# Reading a nanobody interface with FliW

The target was FliW, a flagellar assembly factor from Moorella thermoacetica.

Target sequence: MQVMTSRFGTLEINPSDLLHFPQGIPAFEHLKEFFFYPIPENPAFTWLQAAADPEVAFLLVDPFLFFPGYAVDLPARLQEELAIKDPADALVYAVVTIPDGDIRRATANLVGPIIINPTVRLGMQLILEGTKYTTRHQLFKESFSDDESIPSSGGNEG

The site on FliW combined a hydrophobic patch (Phe64, Leu65, Pro68), a strand offering backbone hydrogen bonds (Val72 to Leu74), and a stretch where Pro87 and Ala88 lay between the acidic Asp86 and Asp89. The binder was a nanobody, numbered here sequentially rather than by an antibody scheme.

Starting binder: EVQLVESGGGVVQPGGSLRLSCAASGFSFSRFPMYWYRQAAGIERELIASISRGGSPYYVDSVKGRFTISRDNSENTMYLQMNSLRAEDTGLYYCARLNSRPREDDPGRFILGPYWGQGTLVTVSS

Co-folded model of the target and the binder:
Amino acid sequence: MQVMTSRFGTLEINPSDLLHFPQGIPAFEHLKEFFFYPIPENPAFTWLQAAADPEVAFLLVDPFLFFPGYAVDLPARLQEELAIKDPADALVYAVVTIPDGDIRRATANLVGPIIINPTVRLGMQLILEGTKYTTRHQLFKESFSDDESIPSSGGNEG
Amino acid sequence: EVQLVESGGGVVQPGGSLRLSCAASGFSFSRFPMYWYRQAAGIERELIASISRGGSPYYVDSVKGRFTISRDNSENTMYLQMNSLRAEDTGLYYCARLNSRPREDDPGRFILGPYWGQGTLVTVSS
Repeated sequence: MQVMTSRFGTLEINPSDLLHFPQGIPAFEHLKEFFFYPIPENPAFTWLQAAADPEVAFLLVDPFLFFPGYAVDLPARLQEELAIKDPADALVYAVVTIPDGDIRRATANLVGPIIINPTVRLGMQLILEGTKYTTRHQLFKESFSDDESIPSSGGNEG
Repeated sequence: EVQLVESGGGVVQPGGSLRLSCAASGFSFSRFPMYWYRQAAGIERELIASISRGGSPYYVDSVKGRFTISRDNSENTMYLQMNSLRAEDTGLYYCARLNSRPREDDPGRFILGPYWGQGTLVTVSS
């Protein structure tokens, strides 16, 4: 199938690669289908592109790479909704925001992780109520890091 | 029961090489991305390298070009080949995977987060 994107042009996507978000994503509840668009230069990051809206994509990161103490308490209801029966059924991502395109200020949303079951291709954003996590955890603690490996494009939601 | 057992650590001169292994059991190894972390005394654990389910590697800048991560899904084992070792590479090296366990108050719920091995010590000194 052909999918138009503002960042990547027109893409040929296999329908079997679509991820279904039955409740959408907060602020984008009408968008139910997404796909991954990889970043080969930095595989710790990936885009999650909406199939129906060329302008909507989320930059995602594997949060365990940057925050080794991070943990997600997955409620039983969400386990059922996502058909998650063991840890291999769950991918955990954090949405990345890059304020003013400045990679040194990049943050991860740890209170609102994206949970995806890649086996059945279901996903949702979970809000971790009652935790210390926020929407703006700094990815880079040093002020002199280069921006060579981190995407700079906008359109992200945190 | 999930087990991750690191081995291959030891004492080595600067510029030397070591090969670490992470033997996995109790889970379907090929379904998980795997991670190497290290911890120097008094410092938080830091990511060194990861490898996807399909074998795509990632390295932090401080080890890129010197370390090579690999996996053998038929042997349920991940490896870290460490070359051109430096004093700052000294530390306890851990392998990890994403873990899930029941909560004590609700055994039908999972806590997703890294599961750690016991670590293997690497000392780089003259």

Every structure and binding outcome was a prediction from computer-built interfaces, not a measurement. Each trial was compared with the parent sequence, meaning the best design up to that point.

## The CDR loops and their partners

In trial 1, L112P replaced a CDR3 leucine that touched target Ala90 and shared a backbone hydrogen bond with target Val72. Predicted binding was about the same, and the parent sequence was kept. Proline cannot donate a backbone hydrogen bond, but the variant had no reliable pose, so this was weak evidence that the bond was dispensable.

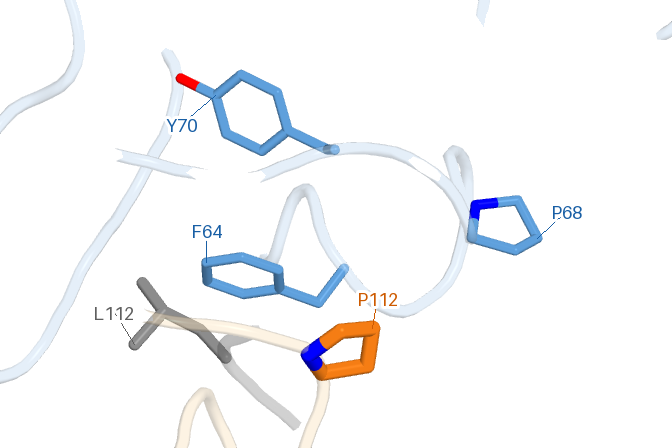
L112P near target Phe64, Pro68 and Tyr70, with the old binder laid onto the new pose (old side chain gray, new one orange, target residues blue). Here and below, any dashes link polar atoms that lie close in one sampled model; some don't hold up in repeat predictions, and the text doesn't count them.

Trial 2 made R31T in CDR1, where the arginine formed salt bridges with target Asp86 and Asp89 and lay against Ala88. The variant was predicted to bind worse. Its placement was uncertain, but a short, neutral threonine probably could not replace the charge pairing.

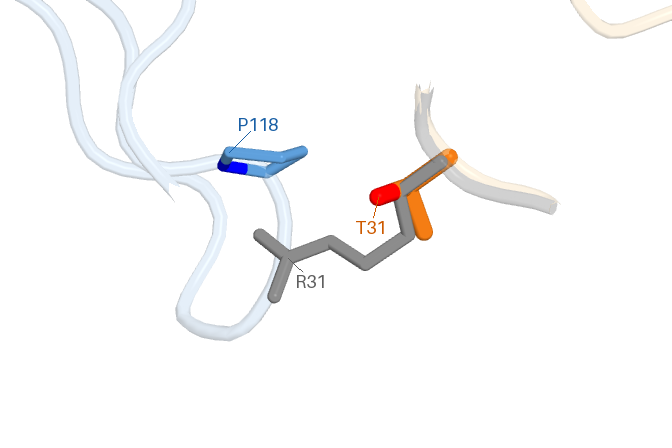
R31T beside target Pro118, with the old binder superimposed on the new pose.

In trial 3, I111V shortened a CDR3 side chain that rested on target Asp73. This design was predicted to bind better and became the parent sequence. Valine only grazed target Ala71, Val72 and Asp73, so the contacts did not explain the gain.

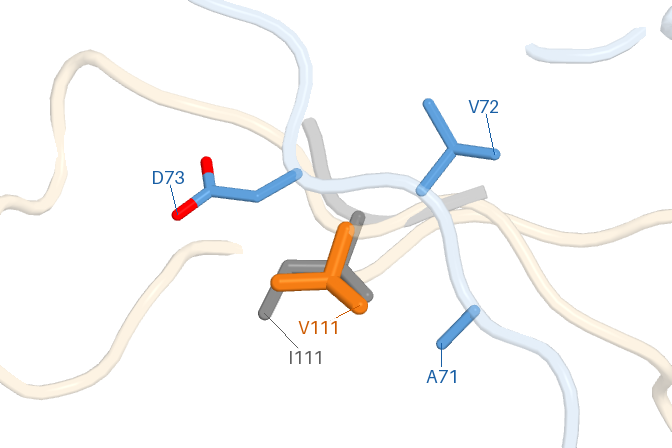
I111V with target Ala71, Val72 and Asp73.

Trial 4 combined F32W/S50Y/G108S. Phe32 in CDR1 had covered target Pro87 and Ala88, Ser50 in CDR2 had brushed target Leu65, and the backbone of Gly108 in CDR3 had hydrogen-bonded to target Gln79. The prediction was for worse binding, and no dependable pose emerged. All three residues grew, so crowding was plausible, but none could be blamed individually.

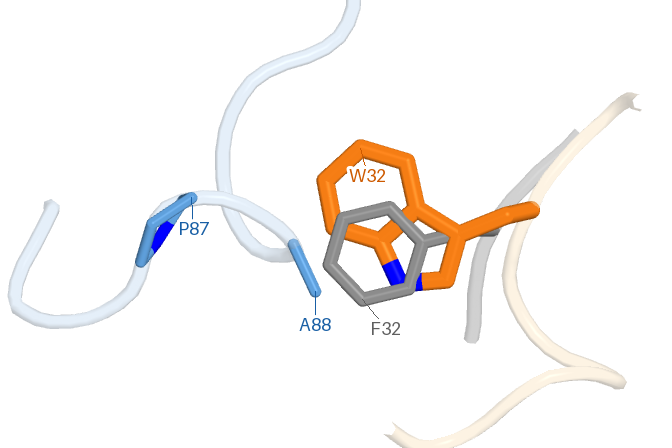
F32W with target Pro87 and Ala88.

Trial 5, Y58F, removed the hydroxyl from a CDR2 tyrosine lying against target Ala44. The mutant was predicted to bind worse. It could not be placed with confidence, and the tyrosine had shown no hydrogen bond to the target, leaving the cause unclear.

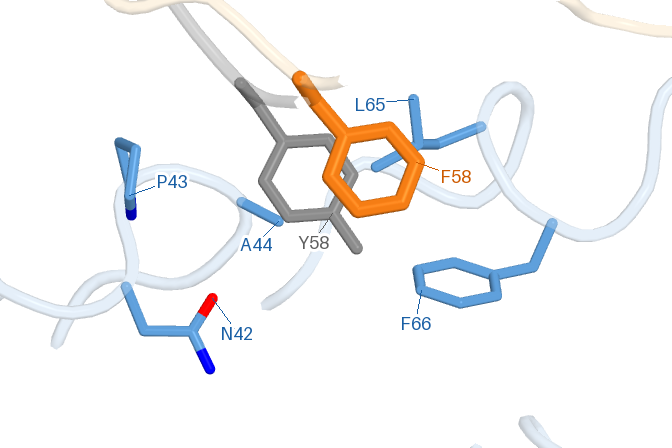
Y58F among target Asn42, Pro43, Ala44, Leu65 and Phe66.

## Around the hydrophobic patch

In trial 6, Y35I changed a CDR1 tyrosine that hydrogen-bonded to target Asp62 and pressed against both Asp62 and Leu65. Predicted binding was far worse. No trustworthy pose was found, but isoleucine lacks both the hydroxyl and the reach of the ring, and probably could not serve the polar and nonpolar partners together.

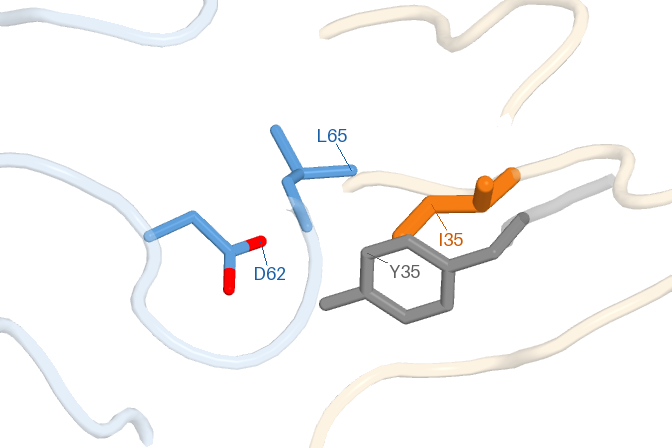
Y35I with target Asp62 and Leu65.

Trial 7 introduced P114L in CDR3, where proline contacted target Phe64. The variant was predicted to bind far better and was carried forward. Leucine reached both Phe64 and Pro68, while binder Tyr35 gained contact with target Phe64 and binder Tyr58 with target Leu65. A longer aliphatic side chain on a less constrained backbone probably fitted the patch more closely.

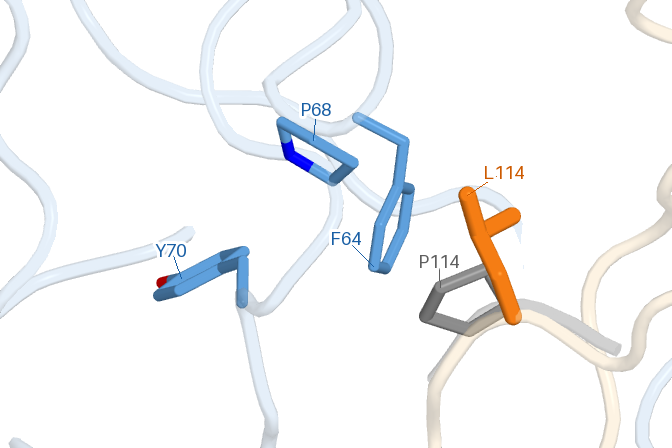
P114L with target Phe64, Pro68 and Tyr70.

Next door, trial 8 applied G113M to a glycine that skimmed target Phe64 and Tyr70. Slightly better predicted binding made this the parent sequence. Methionine met target Ala71, and binder Phe110 gained a backbone hydrogen bond to target Gln79 and contact with Lys85. The small benefit may have come from the loop settling differently.

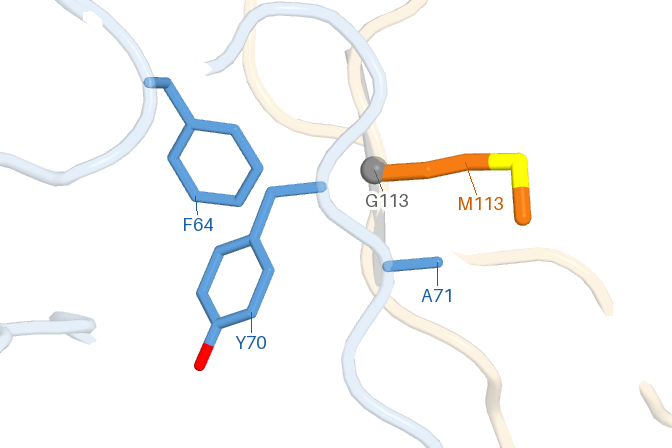
G113M with target Phe64, Tyr70 and Ala71.

Trial 9, L114F, put an aromatic ring where the binder's leucine spanned target Phe64 and Pro68. This design was predicted to bind far worse. Phenylalanine kept both partners, but binder Tyr35 lost target Phe64, and binder Arg109 exchanged target Ala76 for Leu74. The bulky, rigid ring probably disturbed its neighbors, suggesting that shape mattered here as well as hydrophobicity.

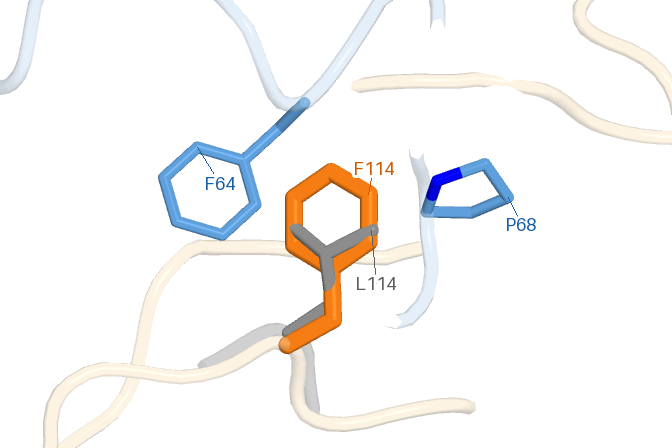
L114F with target Phe64 and Pro68.

In trial 10, L98I moved the branch point of another CDR3 leucine touching target Phe64. Predicted binding hardly changed, so leucine stayed. Isoleucine also reached Phe64, and contacts gained and lost elsewhere apparently balanced out.

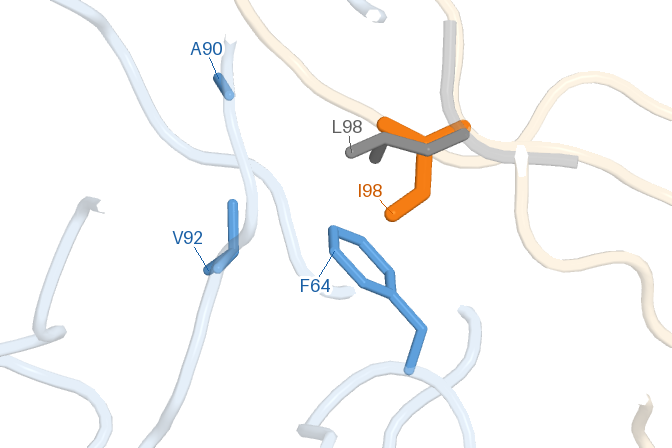
L98I with target Phe64, Ala90 and Val92.

## Along the target strand

Trial 11 tested L112Y. In the parent sequence, this leucine paired its backbone with target Val72 and leaned on Leu74 and Pro87. The tyrosine variant was predicted to bind worse. It nevertheless kept those contacts, reached target Ala90 and Val92, and hydrogen-bonded to the Pro87 backbone. Binder Asp61 also came near target Asp146, so charge repulsion or the strain of housing the ring may have outweighed the additions.

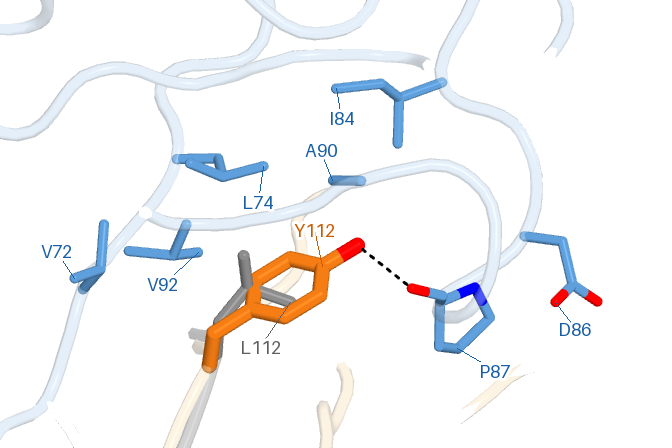
L112Y with target Val72, Leu74, Pro87, Ala90 and Val92.

In trial 12, F110L altered a CDR3 residue whose backbone hydrogen-bonded to target Leu74 and Gln79, and which lay against Gln79 and Lys85. Binding was predicted to be better, and the mutation was retained. Leucine preserved the Leu74 pairing and Gln79 packing but gave up the other interactions, and binder Arg103 and Arg109 lost some contacts too. Binder Leu112 now nestled against target Val72, so the smaller side chain may have seated the loop more comfortably on the strand.

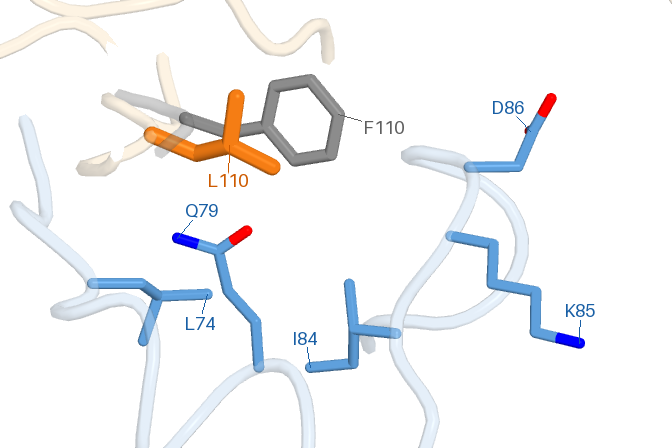
F110L with target Leu74, Gln79, Ile84, Lys85 and Asp86.

Trial 13 paired Y58F/L110V. Binder Tyr58 by then touched target Pro43, Ala44 and Leu65, while binder Leu110 engaged target Leu74 and Gln79. The pair was predicted to bind about equally well and was not adopted. Both replacements kept those contacts, and valine took up packing against Leu74 as binder Leu112 lost it. Since Y58F alone had fared worse earlier, either its cost depended on the background or valine offset it.

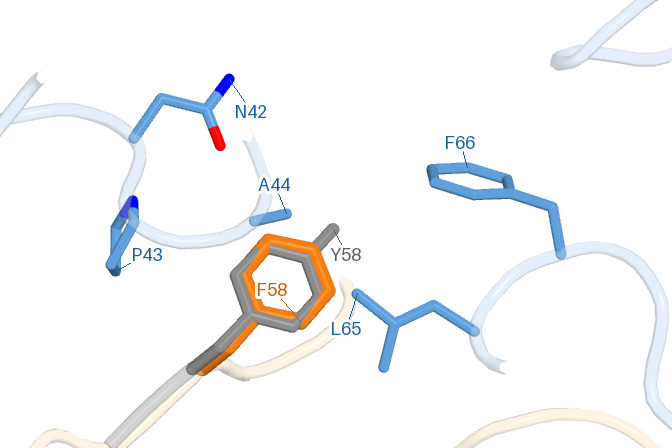
Y58F with target Asn42, Pro43, Ala44, Leu65 and Phe66.

## Near target Ala71 and Pro87

Trial 14 made N99G/M113S in CDR3, where asparagine lightly touched target Pro87 and methionine rested on target Ala71. The double mutant was predicted to bind better and became the parent sequence. Glycine still grazed Pro87 and serine still met Ala71. Reduced bulk may have eased the loop's fit, but the contacts gave no explanation, and neither mutation was tested alone.

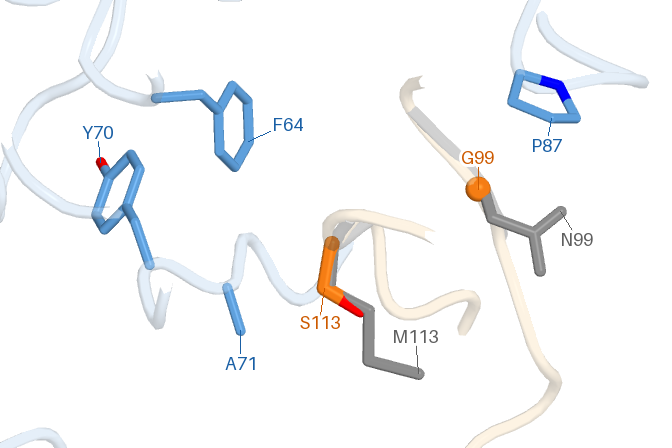
N99G/M113S with target Phe64, Tyr70, Ala71 and Pro87.

Trial 15 changed a residue in each CDR with P33N/S52T/S100A. Binder Pro33 and Ser52 had no consistent target partner, whereas Ser100 lay against target Pro87. Predicted binding was slightly better, and all three were kept. Asn33 just reached target Asp62 and Leu91, Thr52 still lacked a partner, and Ala100 maintained the Pro87 contact. Alanine may have suited that nonpolar ring, though the gain belonged to the group.

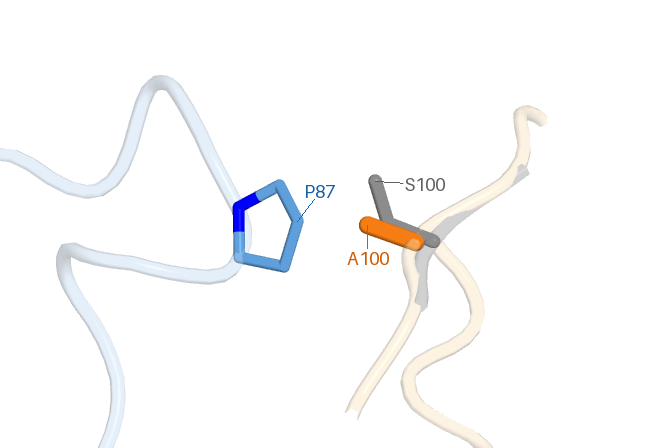
S100A beside target Pro87.

In trial 16, S113G removed the binder side chain touching target Ala71. The prediction was essentially unchanged, and serine remained. Glycine only brushed target Phe64 and Tyr70, and binder Arg53 lost contact with target Pro118. Together with the slight effect of methionine earlier, this suggested that touching Ala71 contributed little.

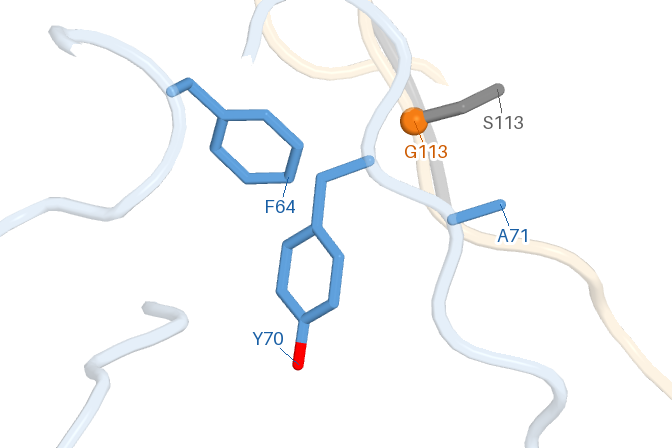
S113G with target Phe64, Tyr70 and Ala71.

## The whole interface

The best design came from trial 15 and was predicted to bind far better than the starting binder. It carried P33N/S52T/N99G/S100A/F110L/I111V/G113S/P114L.

Final binder: EVQLVESGGGVVQPGGSLRLSCAASGFSFSRFNMYWYRQAAGIERELIASITRGGSPYYVDSVKGRFTISRDNSENTMYLQMNSLRAEDTGLYYCARLGARPREDDPGRLVLSLYWGQGTLVTVSS

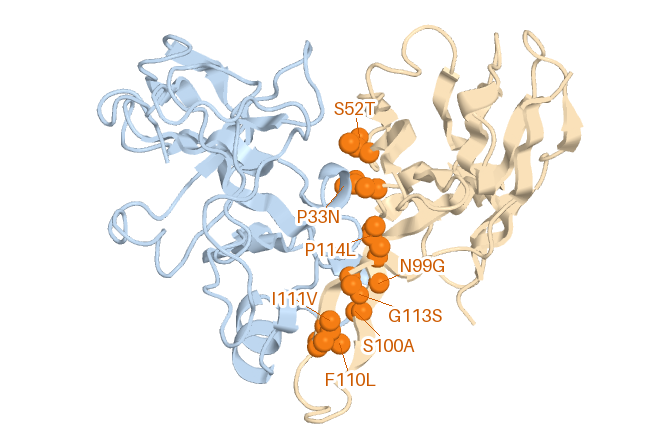
The final complex, with FliW pale blue, the binder pale orange, and side chains that differ from the start as orange spheres.

At FliW's hydrophobic patch, the predictions most strongly favored leucine at binder position 114, against target Phe64 and Pro68, and tyrosine at position 35, which also hydrogen-bonded to target Asp62. Binder position 98 accepted leucine or isoleucine, and tyrosine was the safer choice at 58. Framework residues Tyr37, Leu47 and Trp116 also covered the patch but were never varied.

Along the target strand, the predictions favored leucines at binder positions 110 and 112, backbone-paired with target Leu74 and Val72, with valine between them. Arginine was preferred to threonine at binder position 31, near target Asp89, while the untested binder Arg103 and Arg109 paired with target Asp73. Small residues sufficed at binder positions 99, 100 and 113. The changes to avoid, by these predictions, were losing the charge at 31, trading Tyr35 for isoleucine, and placing aromatic bulk at 110, 112 or 114, even where it added contacts.